Fitting a Nanobody to Ferrous Iron Transport Protein A

How does a binder hold a surface that is greasy in one place and polar right beside it? This site on bacterial ferrous iron transport protein A combines a strand edge, whose backbone invites hydrogen bonds, with hydrophobic side chains flanked by arginines. All structures and binding outcomes here come from computation, and none has been measured.

The target sequence: MSRYRYFPLISAPPERKLRIVEVLGGHGLRKRLFDLGFHKGDEIILDARGLLRGPILVRSVSSDTVVAIGRGIAQKIMVEIISDEE

The starting nanobody: QVQLVESGGGSVQAGGSLRLSCAASGSIDSFFVMGWFRQAPGKEREGVAALIVVSGYRYYANSVKGRFTVSLDNAKNTVYLQMNSLKPEDTALYYCAAAVGLVVNLNSAGSYAYWGQGTQVTVSA

A model of the two together, with the target as the first chain:
């Protein structure tokens, strides 16, 4: 692992607040994620119920949205863990 | 090419139950997510429930949580919506929808590629 704190969404701990740092991949993927409200800087939570098999589930911290994401795509979304809040 | 056909709508009194069915013409295993939406007169279509086909994860809108259950019968190629404790505000045209893409907002109609014709549910006071 490099000196950076960020890593792919698929490797993130579940039920922790995460921030989207970067979306790797082509313009089509970035646009689909952008249109769904997934931007650099957004805060999300990886849902534990999807971790073993199948797509992963991501909840927005600020809204009621739940997004199902295929695992290959989740490898292209880079996140960081948000430290304990004030 | 893919056809979704809803059935099971009707009229009931408040507190009653109905079970909606959505039969798919193609293999349901080809879909990433199956969803139920509804639209009342003068209102926008809203998400009600969704099921991720491969994992069995079930999503519900807050307004129906604890009253509605979505389920799948793979052998019959059919998705169900069991609606209990129905209220007049549940009156709407109910649609079955399917998504094939691998990034799906479960509550957003724009994520779903295939739609049924709708079945009417009417709940009287």

Numbering is sequential along each chain. The binder's CDR3 runs along the strand edge, with Leu102, Val104 and Leu106 bonding backbone to backbone with target Gly70, Ala68 and Val66. Binder Val103 rests in a hydrophobic patch of target Leu33, Leu36, Ile69 and Ile73. The binder's Phe32 in CDR1 and Ile52 and Val54 in CDR2 gather around target Pro55. This design is our first lead.

Q: Does I52V with Y57R make this nanobody a better binder?

A: No, it is predicted to be a far worse one. In the current lead, Ile52 touches target Pro55, Leu57 and Ala68, while binder Tyr57 lies against target Arg49 and Leu57. The candidate cannot be placed reliably, so we can only infer that shortening one side chain and bringing a positive charge near an arginine is a poor combination.

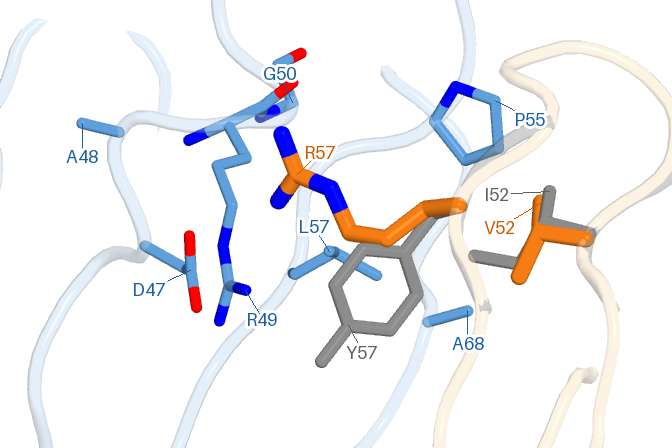
Y57R and I52V are laid onto the earlier pose, with old side chains gray, new ones orange, and target residues including Arg49, Pro55 and Leu57 blue. Here and below, any dashes link polar atoms that lie close in one sampled model; the discussion ignores those that don't recur across predictions.

Q: Is binding preserved with Y57W and V103F?

A: No, predicted binding is reduced. Both replacements add bulk, one beside target Arg49 and Leu57, the other in the hydrophobic patch. Crowding is plausible, but there is no trustworthy pose to confirm it.

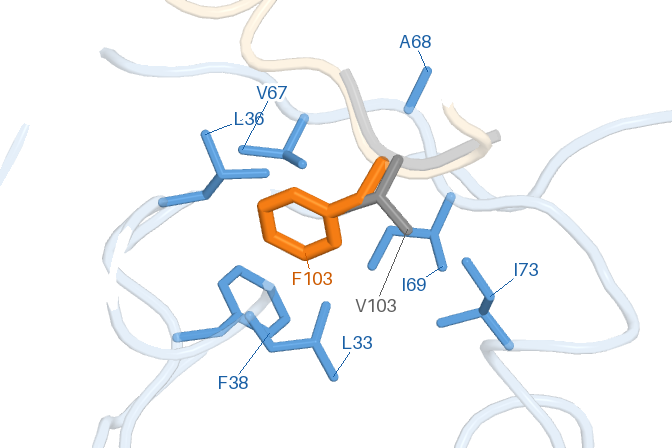
V103F is shown with target Leu33, Leu36, Ile69 and Ile73.

Q: What happens to binding with L102D and V103L?

A: It likely goes up, the model says, and this candidate becomes the current lead. Binder Asp102 keeps leucine's backbone bond and its contact with target Ile73, while its carboxylate adds a salt bridge to target Arg32. The longer binder Leu103 stays in the patch and also reaches that arginine. Either replacement could contribute.

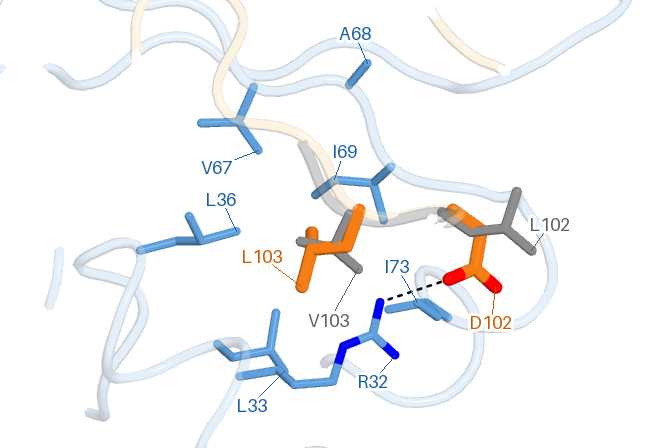
V103L and L102D are shown with target Arg32, Leu33, Leu36 and Ile73.

Q: In which direction do S55N and Y57L shift affinity?

A: Upward; predicted affinity rises, and both are carried forward. Binder Ser55 only grazes a target loop, whereas the amide-bearing Asn55 hydrogen bonds to the backbone of target Arg53 and Pro55. Binder Leu57 keeps tyrosine's partners and adds target Gly50, and binder Arg58 gains a backbone hydrogen bond to target Arg49. Together they seem to seat CDR2 more snugly.

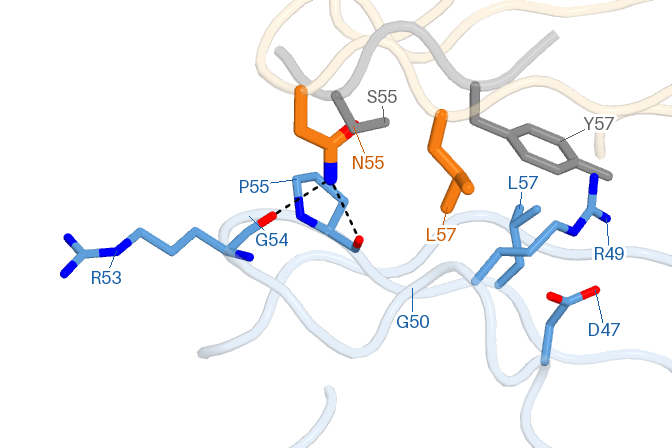
Y57L and S55N are shown with target Arg49, Gly50, Arg53 and Pro55.

Q: Do N55Y and L106A weaken or strengthen binding?

A: They weaken it greatly in the prediction. Binder Tyr55 touches more of the target loop than asparagine does, and binder Ala106 still holds target Val66. However, binder Ile52 loses target Pro55 and Ala68, and binder Phe32 loses target Ile69. The large ring may gain its contacts at its neighbors' expense.

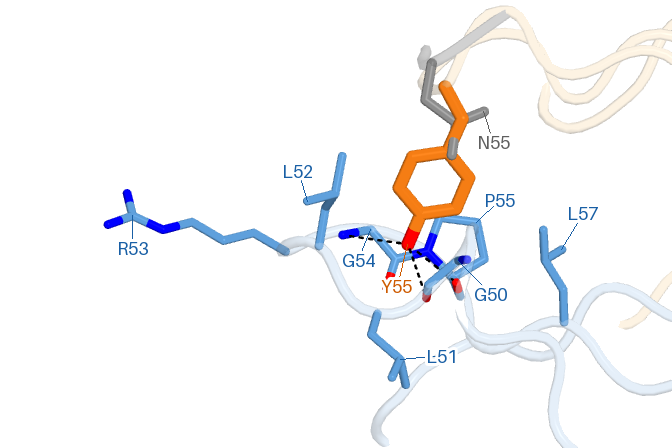
N55Y is shown near target Gly50, Gly54 and Pro55, with the old binder laid onto the new pose.

Q: Do N55L and S111E make a better binder?

A: No, a worse one by prediction. Binder Leu55 trades asparagine's hydrogen bonds for nonpolar contact with the loop. Binder Ser111 hardly meets the target, while Glu111 forms a salt bridge with target Arg32. Binder Asp102 loses its own, so the charge pair has only moved.

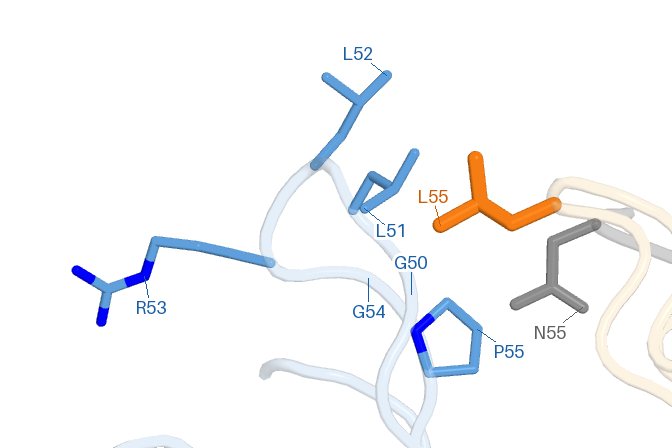
N55L is shown with target Gly50, Arg53, Gly54 and Pro55.

Q: Is binding preserved in the V104Y candidate?

A: No, computed binding is sharply reduced, and no dependable pose emerges. Binder Val104 bonds to the backbone of target Ala68, midway along the paired strand. Tyrosine has the same backbone atoms, so its bulky ring presumably obstructs the pairing.

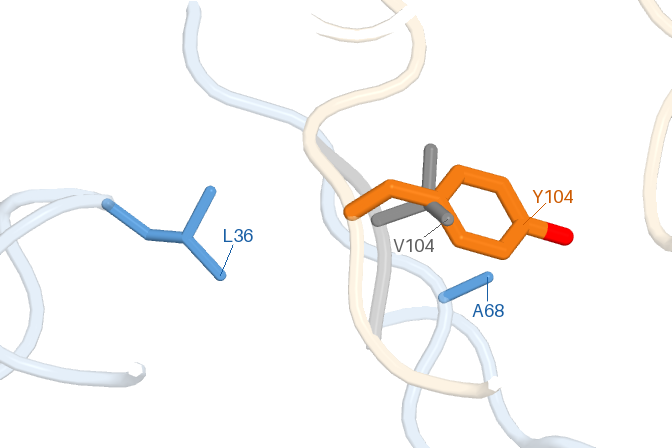
V104Y is shown with target Leu36 and Ala68.

Q: What happens to binding with I52L and L103V?

A: It is expected to stay put, and the current lead stands. Binder Leu52 keeps isoleucine's partners. Binder Val103 gives up target Arg32 and Val67 but still covers the patch. This hints that L102D mattered more than V103L earlier, though no candidate isolates it.

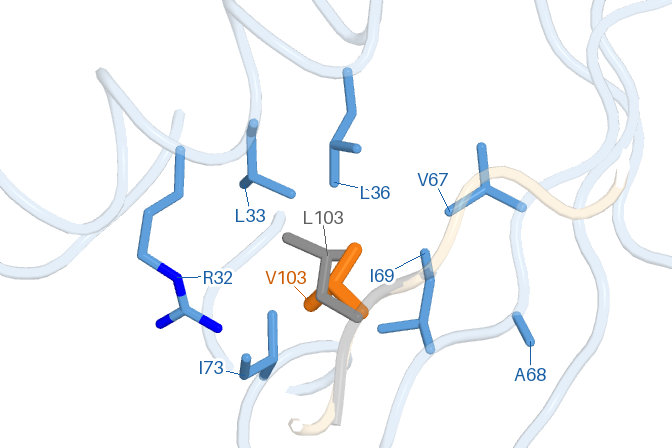
L103V is shown with target Arg32, Leu33, Leu36 and Val67.

Q: Which way do N55Y and N105Y move affinity?

A: Downward; predicted affinity drops steeply. Binder Asn105 only skims the surface, while Tyr105 lies against target Leu36, Phe38, Thr65 and Val67 and bonds to that leucine's backbone. Yet binder Tyr55 loses asparagine's hydrogen bonds, and the binder's Phe32, Val54 and Arg58 lose contacts too. Added rings again appear to disturb the existing fit.

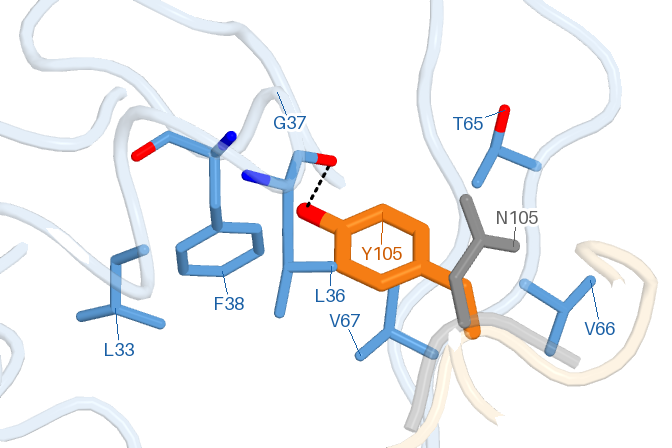
N105Y is shown with target Leu36, Phe38, Thr65 and Val67.

Q: Does V54E weaken or strengthen binding?

A: It strengthens modelled binding and joins the current lead. Binder Glu54 rests on target Pro55 as valine does. Binder Phe32 gains target Gly70, and binder Leu57 gains target Ala48 and Ile56, although hydrogen bonds to target Arg49 and Arg53 disappear. Negative charge may suit this arginine-bearing loop, but no new salt bridge appears to support that.

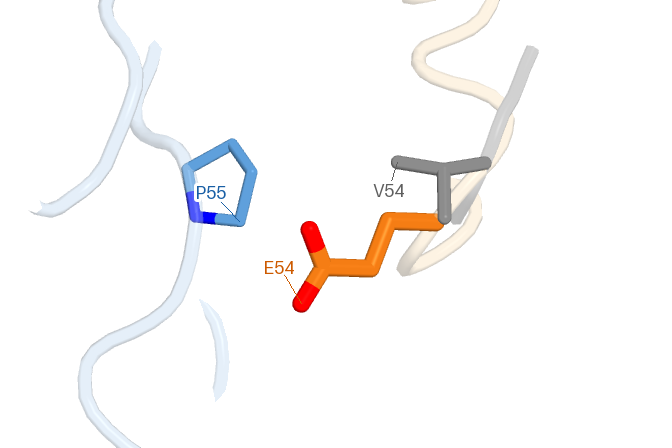
V54E is shown with target Pro55.

Q: Do R58T and N105A make a better binder?

A: No, it is predicted to be no different, and neither is kept. Both original residues are marginal to the interface. Binder Thr58 gains a backbone hydrogen bond to target Arg49, and binder Ala105 remains peripheral. Gains and losses nearby seem to cancel.

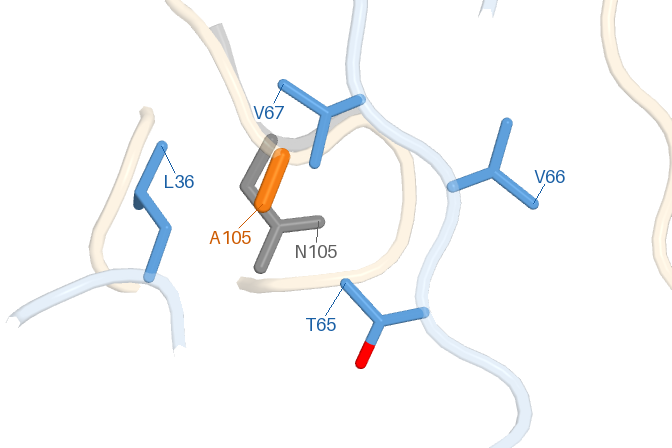
N105A is shown with target Leu36, Thr65, Val66 and Val67.

Q: Is binding preserved with F32Y and V104I?

A: No, the model has it reduced. Binder Tyr32 hydrogen bonds to the backbone of target Gly70 but gives up phenylalanine's packing against that residue and target Ile69. Binder Ile104 keeps its backbone bond. The cost could lie in the added hydroxyl, the extra bulk on the strand, or both.

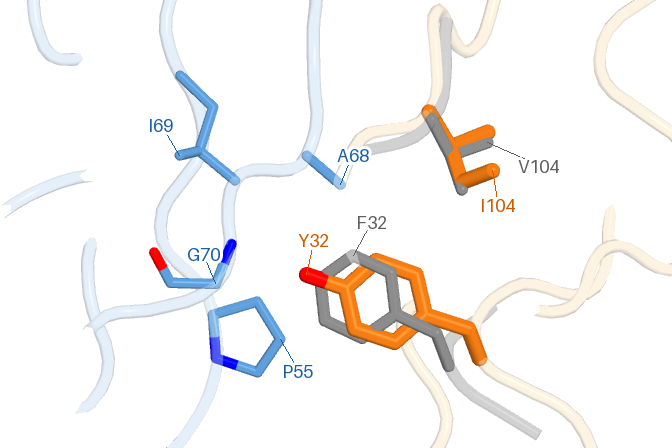
F32Y and V104I are shown with target Pro55, Ala68, Ile69 and Gly70.

Q: What happens to binding in the L106V candidate?

A: Predicted binding stays put, so the current lead keeps leucine. Binder Val106 retains both the backbone bond and the packing with target Val66, suggesting that leucine's extra length adds little.

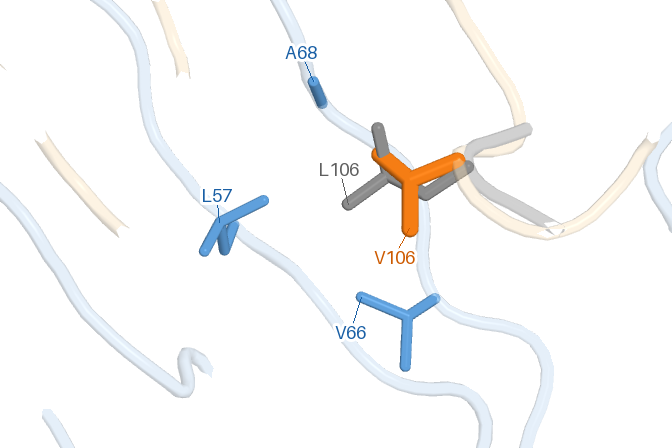
L106V is shown with target Leu57, Val66 and Ala68.

Q: In which direction do I52V and N105A shift affinity?

A: Neither; computed affinity is about unchanged, and the current lead stays. Binder Val52 keeps target Pro55 but no longer reaches target Leu57 or Ala68, while binder Ala105, like asparagine, makes scant contact. Tolerance of valine here casts suspicion on Y57R in the first candidate, although the background differs.

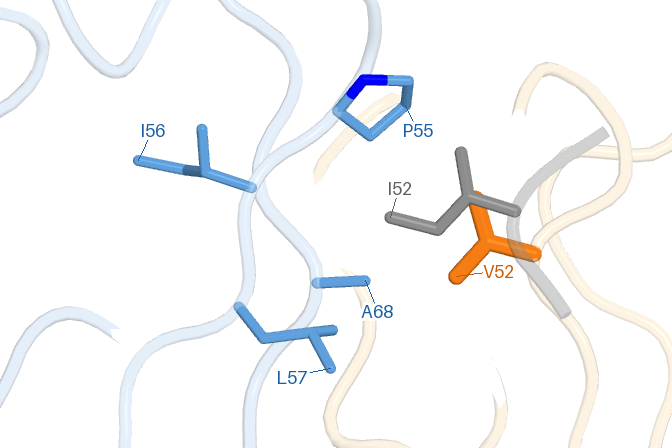
I52V is shown with target Pro55, Leu57 and Ala68.

Q: Do N55S and L103I weaken or strengthen binding?

A: They are predicted to weaken it. The shorter binder Ser55 loses the hydrogen bond to target Pro55. Binder Ile103, branching nearer its backbone than leucine, retains only target Leu33 and Leu36. Both CDR2 and CDR3 lose contacts, so either replacement could be responsible.

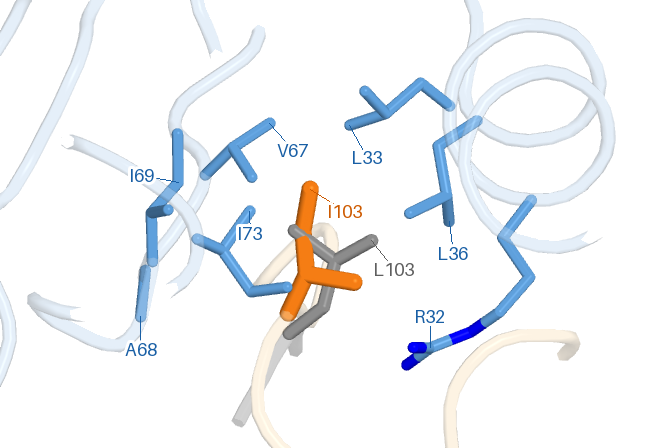
L103I is shown with target Leu33, Leu36, Ile69 and Ile73.

Q: Does I52Y make a better binder?

A: No, a far worse one in the model. Binder Tyr52 keeps only target Pro55 among isoleucine's partners. Binder Glu54 and Asn55 lose their hold on that proline, and binder Phe32 loses target Ile69. The ring probably pushes this cluster apart.

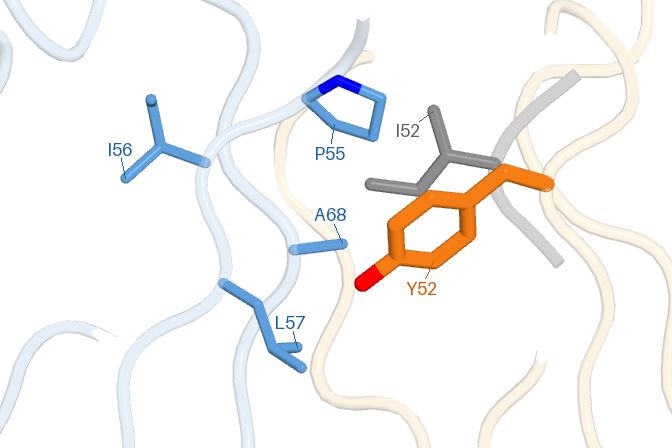
I52Y is shown with target Pro55, Ile56, Leu57 and Ala68.

Q: Is binding preserved with I52F and V104T?

A: No, expected binding is greatly reduced. Both new residues keep the old contacts, but binder Phe32 again loses target Ile69, and binder Asn55 shifts its hydrogen bond from target Pro55 to Arg53. The resemblance to I52Y suggests aromatic crowding, though the polar threonine may also cost something.

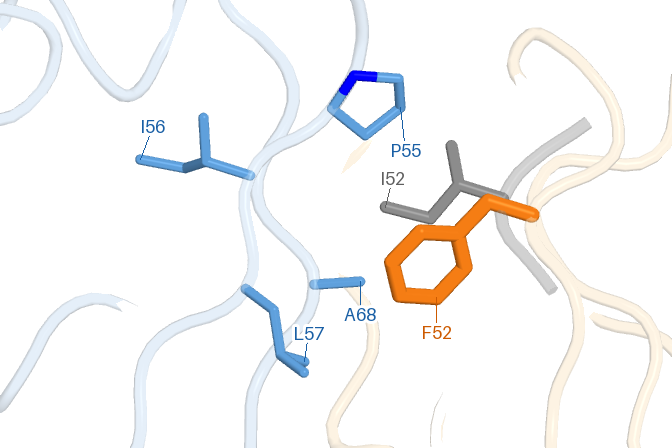
I52F is shown with target Pro55, Ile56, Leu57 and Ala68.

The best design overall carries V54E, S55N, Y57L, L102D and V103L, and is predicted to bind far better than the start, with a confidently modelled interface.

Its sequence: QVQLVESGGGSVQAGGSLRLSCAASGSIDSFFVMGWFRQAPGKEREGVAALIVENGLRYYANSVKGRFTVSLDNAKNTVYLQMNSLKPEDTALYYCAAAVGDLVNLNSAGSYAYWGQGTQVTVSA

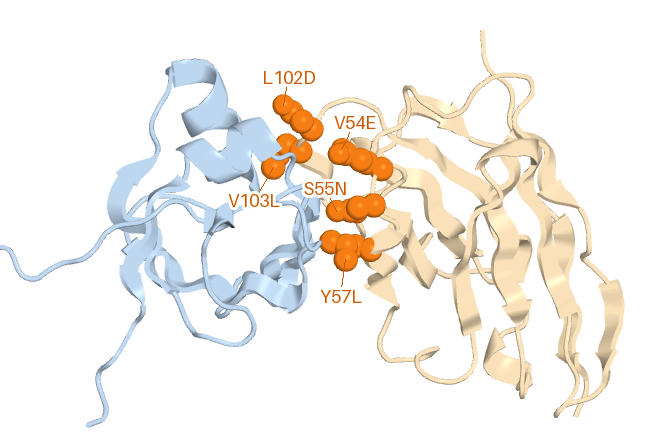
The whole final complex shows the target in pale blue and the binder in pale orange, with side chains that differ from the start as orange spheres.

So what does this target want? The predictions favor a CDR3 paired with the strand edge through binder positions 102, 104 and 106. They favor aspartate at 102 facing target Arg32, leucine or valine at 103 in the hydrophobic patch, a compact valine at 104, and leucine or valine at 106.

Around target Pro55, they favor a binder with phenylalanine at 32, a modest aliphatic side chain at 52, glutamate at 54, a hydrogen-bonding asparagine at 55 and leucine at 57. Binder positions 58 and 105 tolerate smaller residues.

The main thing to avoid is added aromatic bulk. Every candidate with a new ring at binder position 52, 55, 103, 104 or 105 is predicted to bind worse, though only I52Y and V104Y show this in isolation. Even a ring that makes new contacts appears to be a poor trade when the surrounding fit is lost.